The target was the nickel-type superoxide dismutase maturation protease from Streptomyces.

Target sequence: MTGLGREPGAPFGVAEVTGPSMLPALAHGDRLLVHYGAAVRAGEVAVLRHPLQQDLLIVKRVAERREEGWWVLGDNPYAEGDSRVFGAVPDDLVLGRVRARYRPRPRGPRSALGLLVWAFSAVRPVLSDRSVSRRLRAR

Starting nanobody, numbered sequentially along the chain: QVQLVESGGGLVQVGGSLRLSCVVSGSVSSRGIMGWYRQAPGKRREMVADIYSNGKARYAGSVKGRFTISRDNAKKTSYLQMNNVKPEDTGVYYCRLLTIYDYWGQGTQVTVSS

Modelled complex:
Amino acid sequence: MTGLGREPGAPFGVAEVTGPSMLPALAHGDRLLVHYGAAVRAGEVAVLRHPLQQDLLIVKRVAERREEGWWVLGDNPYAEGDSRVFGAVPDDLVLGRVRARYRPRPRGPRSALGLLVWAFSAVRPVLSDRSVSRRLRAR
Amino acid sequence: QVQLVESGGGLVQVGGSLRLSCVVSGSVSSRGIMGWYRQAPGKRREMVADIYSNGKARYAGSVKGRFTISRDNAKKTSYLQMNNVKPEDTGVYYCRLLTIYDYWGQGTQVTVSS
């Protein structure tokens, strides 16, 4: 790993989304602005190390605090591979909070309208969403 | 820049004890999993033990009950106490710090002799 070490405070970095587990909020190919070291709260999106494969980075939404760590879920209710499978995520494995996503420009014919639409939507904040926690309670 | 420096390796007799230390230098938070891995000649590197920042430890089955991992967050140091060592414990022992980045030390040789 050739990344710069942490600065005082909470450094920022970029990660790329793979797979469908955070649809519709995050799509495959999105690039995420990650605030490493930032505390997380229920409803926020976090970058984590997978508890059973700690070399694997994953992105999930924080649903609630449990005694042993954070319970996290994907935004896509049909995707698996979250705390329903691996349980709560210990604090050491919660690496940072996702602040924004950048959606790269689609490949294909360029048009002035297409570029304008892309520019308006390319960068968006990633907002807190407590509906994941409500899914736990309603179920 | 973050560096991990192991110490305490060497020759130890079967049934004896040895204590390894790993000091983390550089600008790094106190969070992260500290671990010890080992590699015998011709084998894959394997986990020996790791310890979370809250002190919870995990062990490979082959060393459980014989080895103890601990850490001092203030000194950014982890320790591996190896008791009742066996010939199969021989190998190079690597310190690991797992944060957002995956840091490894240079390794220290442990040789268990009869």

All structures and effects on binding described here were computed, and none was measured.

The first step, R58Y, replaced a CDR2 arginine that only grazed the target's Q54. It was predicted to destabilize the complex. The variant could not be placed reliably on the target, a result that so faint an original contact does not explain.

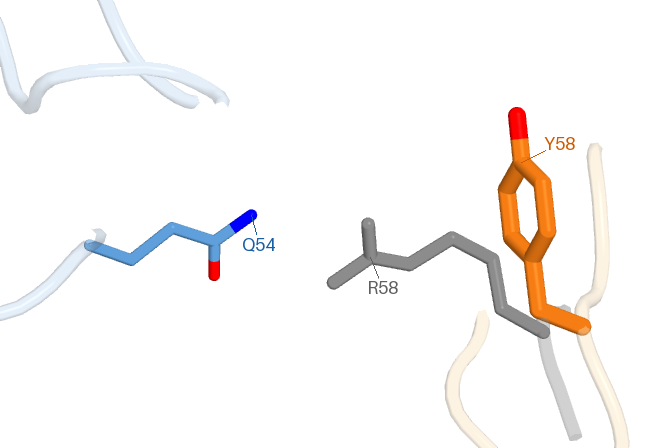
R58Y beside target Q54, with the old side chain in gray, the new one in orange and target residues in blue. In every panel, a dashed line is a polar contact in that particular model; some don't hold up in repeat predictions, and the text doesn't count them.

Next, Y52D replaced a CDR2 tyrosine that hydrogen-bonded to the target's Q54 and lay against its P90 and D92. The substitution was predicted to destabilize the complex greatly, and no dependable binding mode emerged. Aspartate probably gave up the ring's packing while bringing a negative charge near D92.

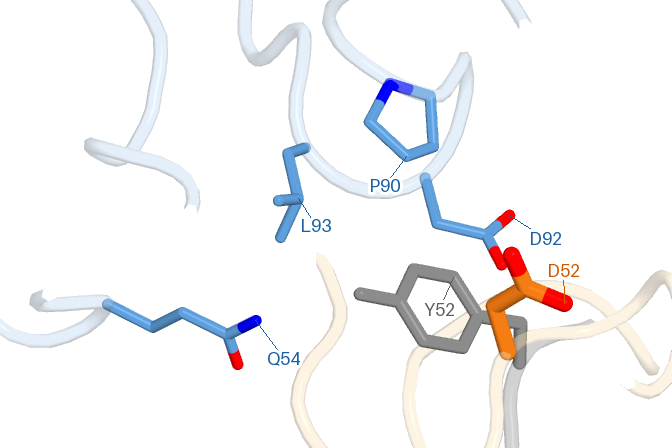
Y52D with target Q54, P90, D92 and L93.

I33Y and Y101R were made together. In CDR1, I33 rested on the target's L93, while Y101 in CDR3 brushed the target's R49. A large destabilization was predicted, with the nanobody's position left uncertain. Crowding at 33 or repulsion between the arginines could have contributed, but neither was tested alone.

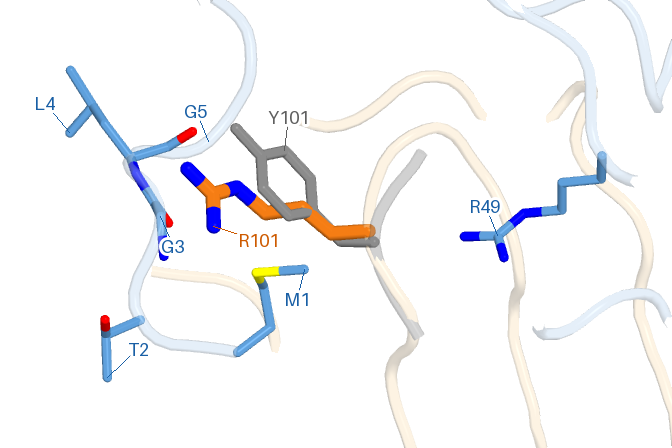
Y101R laid onto the earlier design's pose, with target M1 to G5 and R49.

Another step paired S53Y with L98Y. S53 in CDR2 hydrogen-bonded to the target's D92 through both backbone and side chain, and L98 in CDR3 leaned on the target's R49 and Q54. The pair was predicted to be strongly destabilizing and gave no trustworthy arrangement. Either ring may have been too bulky for its site.

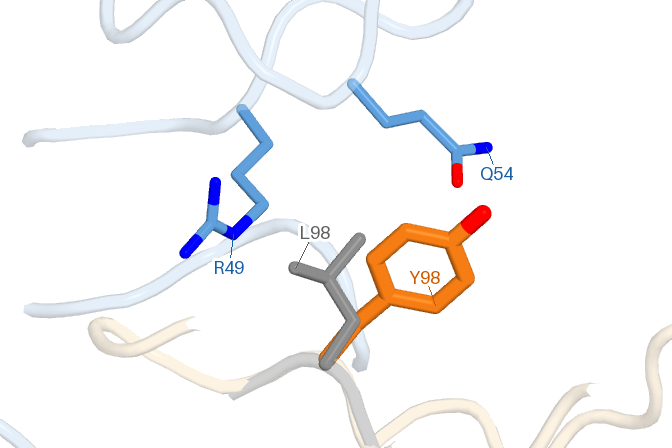
L98Y laid onto the earlier design's pose, with target R49 and Q54.

S53N changed only the serine bonded to the target's D92. This was predicted to destabilize the complex severely, again without a reliable placement. Asparagine can also donate hydrogen bonds, so the site seemed to require the small size and short reach of serine.

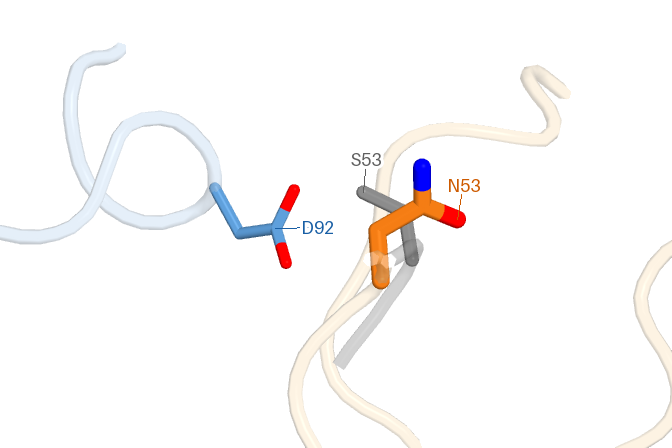
S53N with target D92.

In CDR1, R31Y removed an arginine that hydrogen-bonded to the backbone of the target's D91. The complex was predicted to be less stable, and its geometry was unresolved. A flexible, positive side chain presumably suited this acidic stretch better than an aromatic ring.

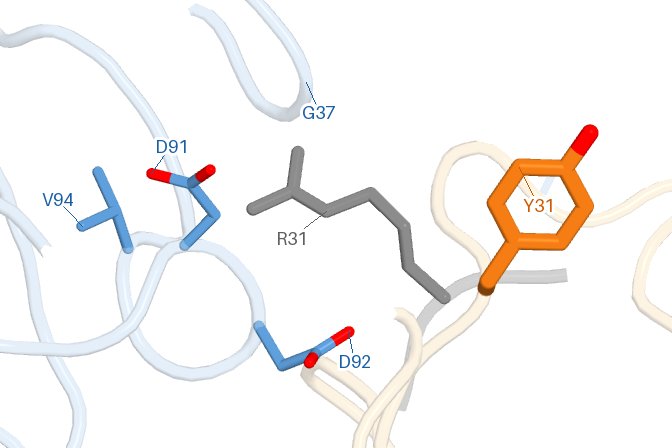
R31Y with target G37, D91, D92 and V94.

T99R altered a CDR3 residue whose backbone hydrogen-bonded to the target's R49. It was predicted to stabilize the complex and was carried forward in the current lead. The backbone bond survived, and the arginine added hydrogen bonds to the target backbone at D91, D92 and V94. Its long reach and polar tip probably accounted for the gain.

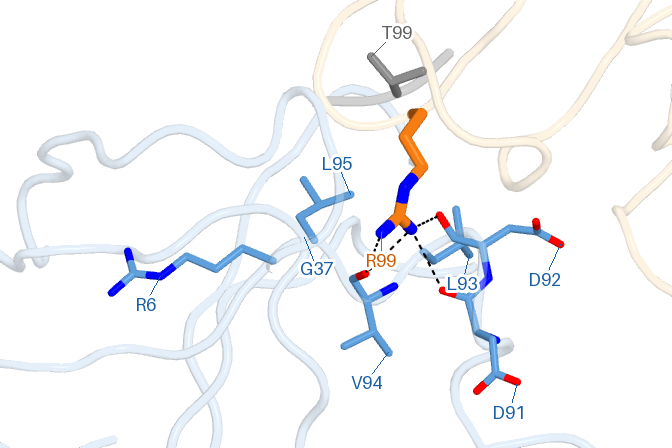
T99R with target R6, G37 and D91 to L95.

The following step combined R58K, L98P and R99I. In the current lead, R58 skimmed the target's Q54, L98 rested on its R49, and R99 made the bonds just described. Together the substitutions were predicted to destabilize the complex greatly, leaving no credible binding mode. Proline may have distorted CDR3, and isoleucine could not reproduce arginine's side-chain bonds, but their effects were not separated.

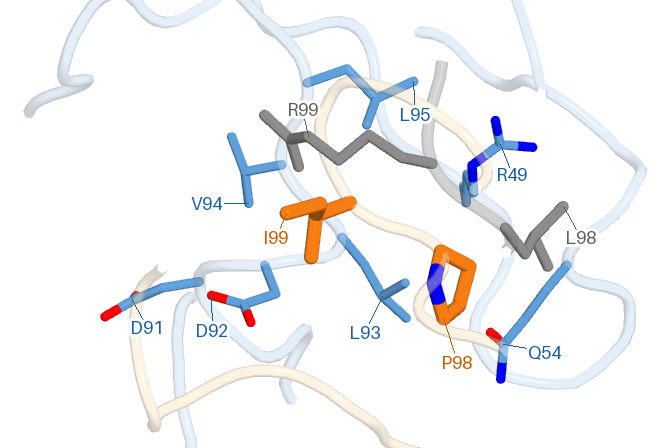
R99I and L98P with target R49, Q54 and D91 to L95.

R31K, N54S and Y101D were then introduced together. In the current lead, R31 formed a salt bridge with the target's E7, the nanobody's N54 in CDR2 had no persistent contact, and Y101 lightly met the target's R49. Stabilization was predicted, and all three were retained. D101 formed a salt bridge with the target's R6, lay against P8 and hydrogen-bonded to the backbone of G9. K31 only brushed the target's D91 and D92, S54 remained unengaged, and R99 lost its bonds to D91 and D92. Aspartate's fit to the target's N-terminal loop was a plausible source of the gain, although it was not isolated.

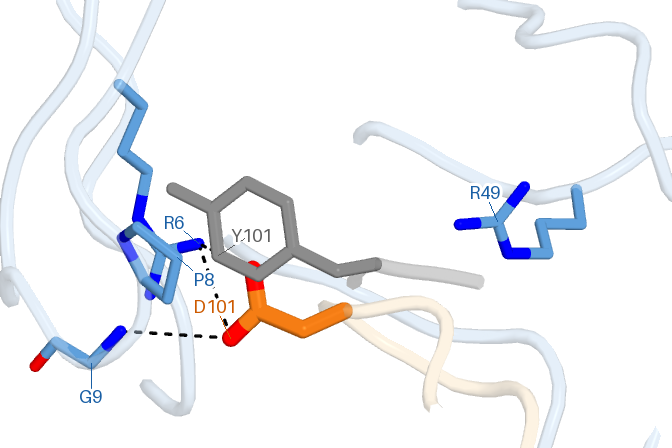
Y101D with target R6, P8, G9 and R49.

Y52F removed the hydroxyl from the tyrosine that bonded to the target's Q54 and now lay against P90, D92 and L93. Predicted stability was essentially unchanged, so the current lead kept tyrosine. Phenylalanine preserved the packing, while the nanobody's R58 took up a hydrogen bond to Q54. The ring thus appeared to matter more than its hydroxyl.

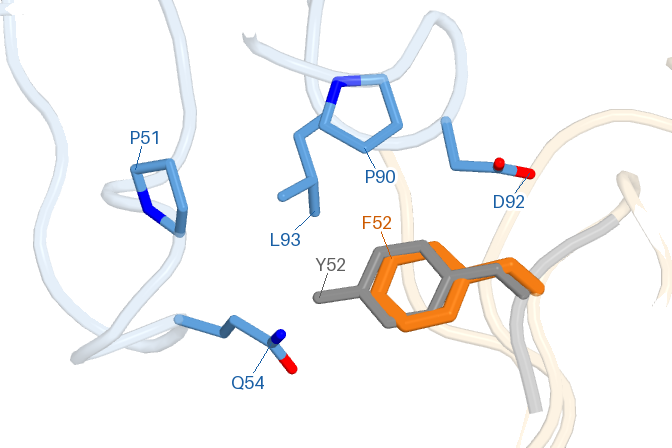
Y52F with target P51, Q54, P90, D92 and L93.

D50G removed a CDR2 side chain in marginal contact with the target's Q54. The prediction was a large destabilization, with no well-defined complex. The contacts did not explain this, though D50 may have supported the nanobody's own binding surface.

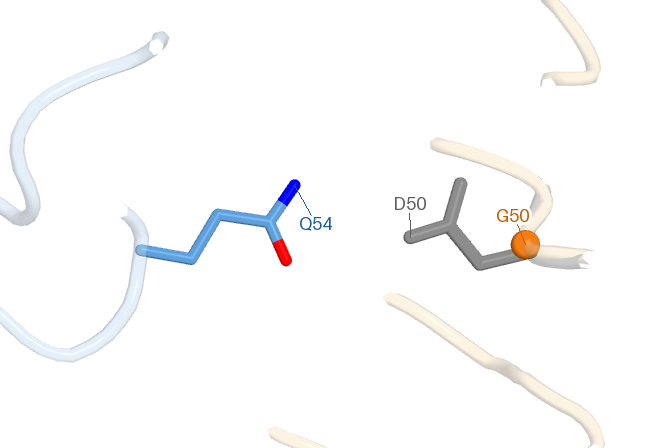
D50G laid onto the earlier design's pose, with target Q54.

In CDR3, R96S replaced an arginine that formed a salt bridge with the target's D55. It was predicted to destabilize the complex. Serine made no lasting contact. The nanobody's I33 also lost its packing against the target's L93, L98 its packing against R49, and I100 its backbone bond to R49. The salt bridge may therefore have helped hold the surrounding interface in place.

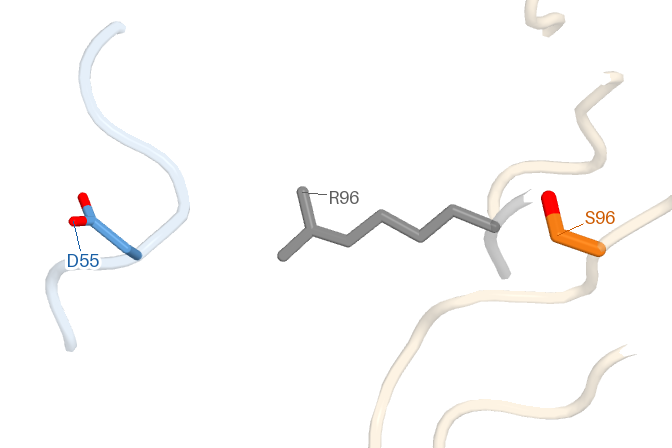
R96S with target D55.

R58K was next made alone, at a residue on the fringe of the target's P51 and Q54. It was predicted to leave stability about the same and was not adopted. Lysine had no sustained contact, and the nanobody's Y52 lost its packing against the target's L93. This tolerance suggested that the earlier triple substitution had suffered mainly from its CDR3 changes.

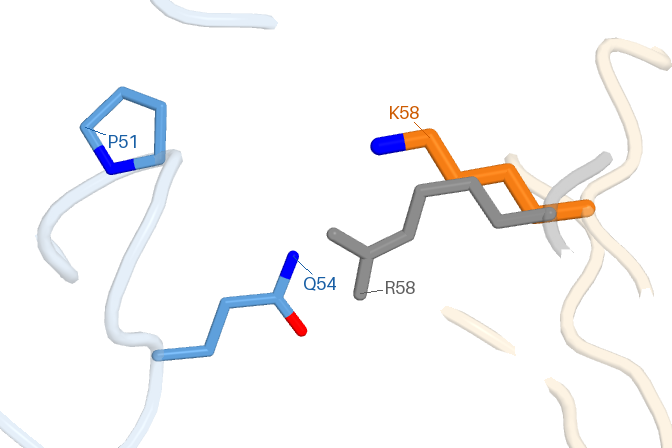
R58K with target P51 and Q54.

Y52S shortened the residue that bonded to the target's Q54 and covered P90, D92 and L93. A less stable complex was predicted. Serine only grazed D92, and new packing of the nanobody's I33 against D92 evidently did not compensate. As with aspartate, losing the ring was the likely cost.

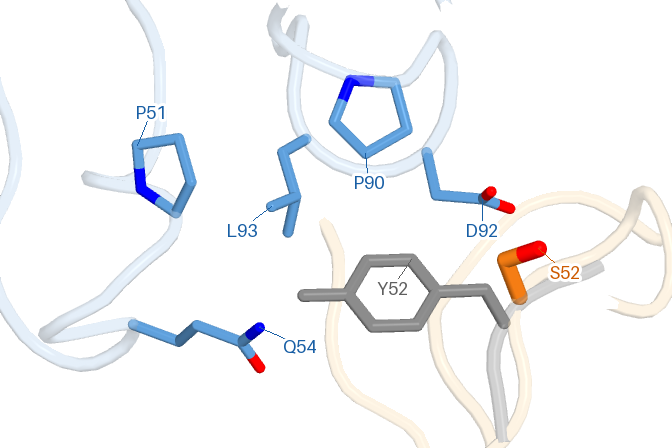
Y52S with target P51, Q54, P90, D92 and L93.

Y52K and R58T changed that same tyrosine along with the arginine bordering the target's P51 and Q54. The pair was predicted to destabilize the complex sharply, and no reliable placement was found. This fitted a preference for a ring at 52, although R58T may have contributed.

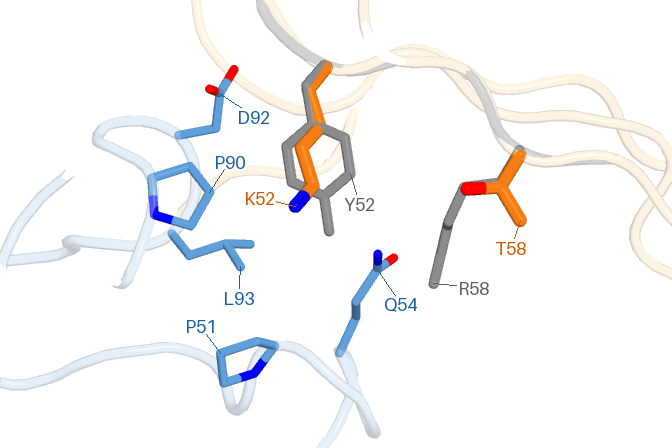
Y52K and R58T laid onto the earlier design's pose, with target P51, Q54, P90, D92 and L93.

I33V was combined with R99G. In the current lead, I33 lay against the target's Q54 and L93, while R99 bonded to R49 through its backbone and also reached the backbone of V94. The pair was predicted to stabilize the complex and was kept. V33 made only light contact with the target's Q54, D92 and L93, and G99 retained just the bond to R49. The contacts did not explain the gain. Smaller residues may have eased the fit, and arginine had already lost part of its earlier bonding, but neither substitution could be credited alone.

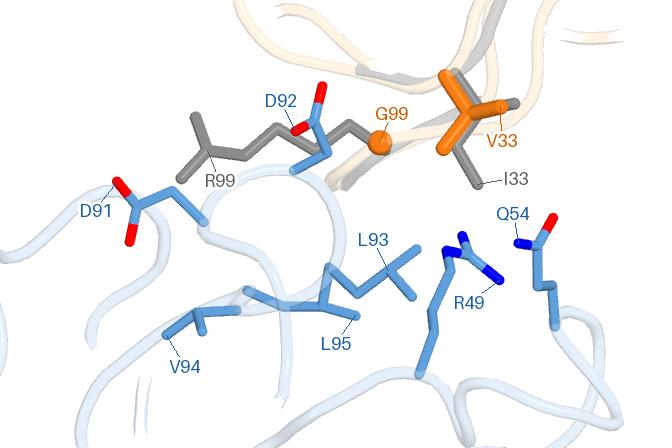
R99G and I33V with target R49, Q54 and D91 to L95.

This last variant was the best overall, differing from the start by R31K, I33V, N54S, T99G and Y101D. Its complex was predicted to be far more stable than the starting one, although the interface was modelled with only moderate confidence.

Final sequence: QVQLVESGGGLVQVGGSLRLSCVVSGSVSSKGVMGWYRQAPGKRREMVADIYSSGKARYAGSVKGRFTISRDNAKKTSYLQMNNVKPEDTGVYYCRLLGIDDYWGQGTQVTVSS

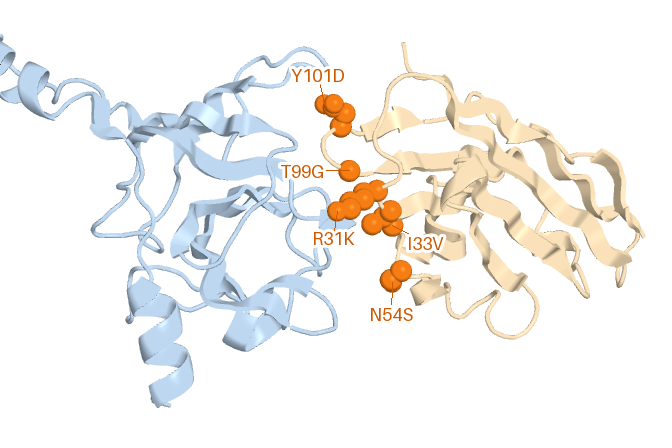
The final complex, with the target in pale blue, the nanobody in pale orange and side chains differing from the start as orange spheres.

The predictions favored a binder that met the target's P90 to L93 stretch with an aromatic ring at 52, a serine at 53 and the backbone of G32, the latter two bonded to D92. Beside them, position 31 appeared to suit a flexible, positive side chain, with lysine finally resting on the target's D91. In CDR3, the favored design placed arginine at 96 against the target's D55 and aspartate at 101 against its R6. Hydrophobic L98 lay on the target's R49 and Q54, and I100 on its Y36 and L95, while the backbones of 99 and 100 bonded to R49. Position 99 needed no side chain in the final setting. The nanobody's D102 remained near the like-charged target D55, an untested possible weakness.

The predictions argued against removing the ring at 52, enlarging 53, placing tyrosine at 31 or 58, or stripping the side chains of D50 and R96. Tyrosine at 33 or 98, proline at 98, isoleucine at 99, arginine at 101 and threonine at 58 were disfavored only in combinations, so the case against each was weaker.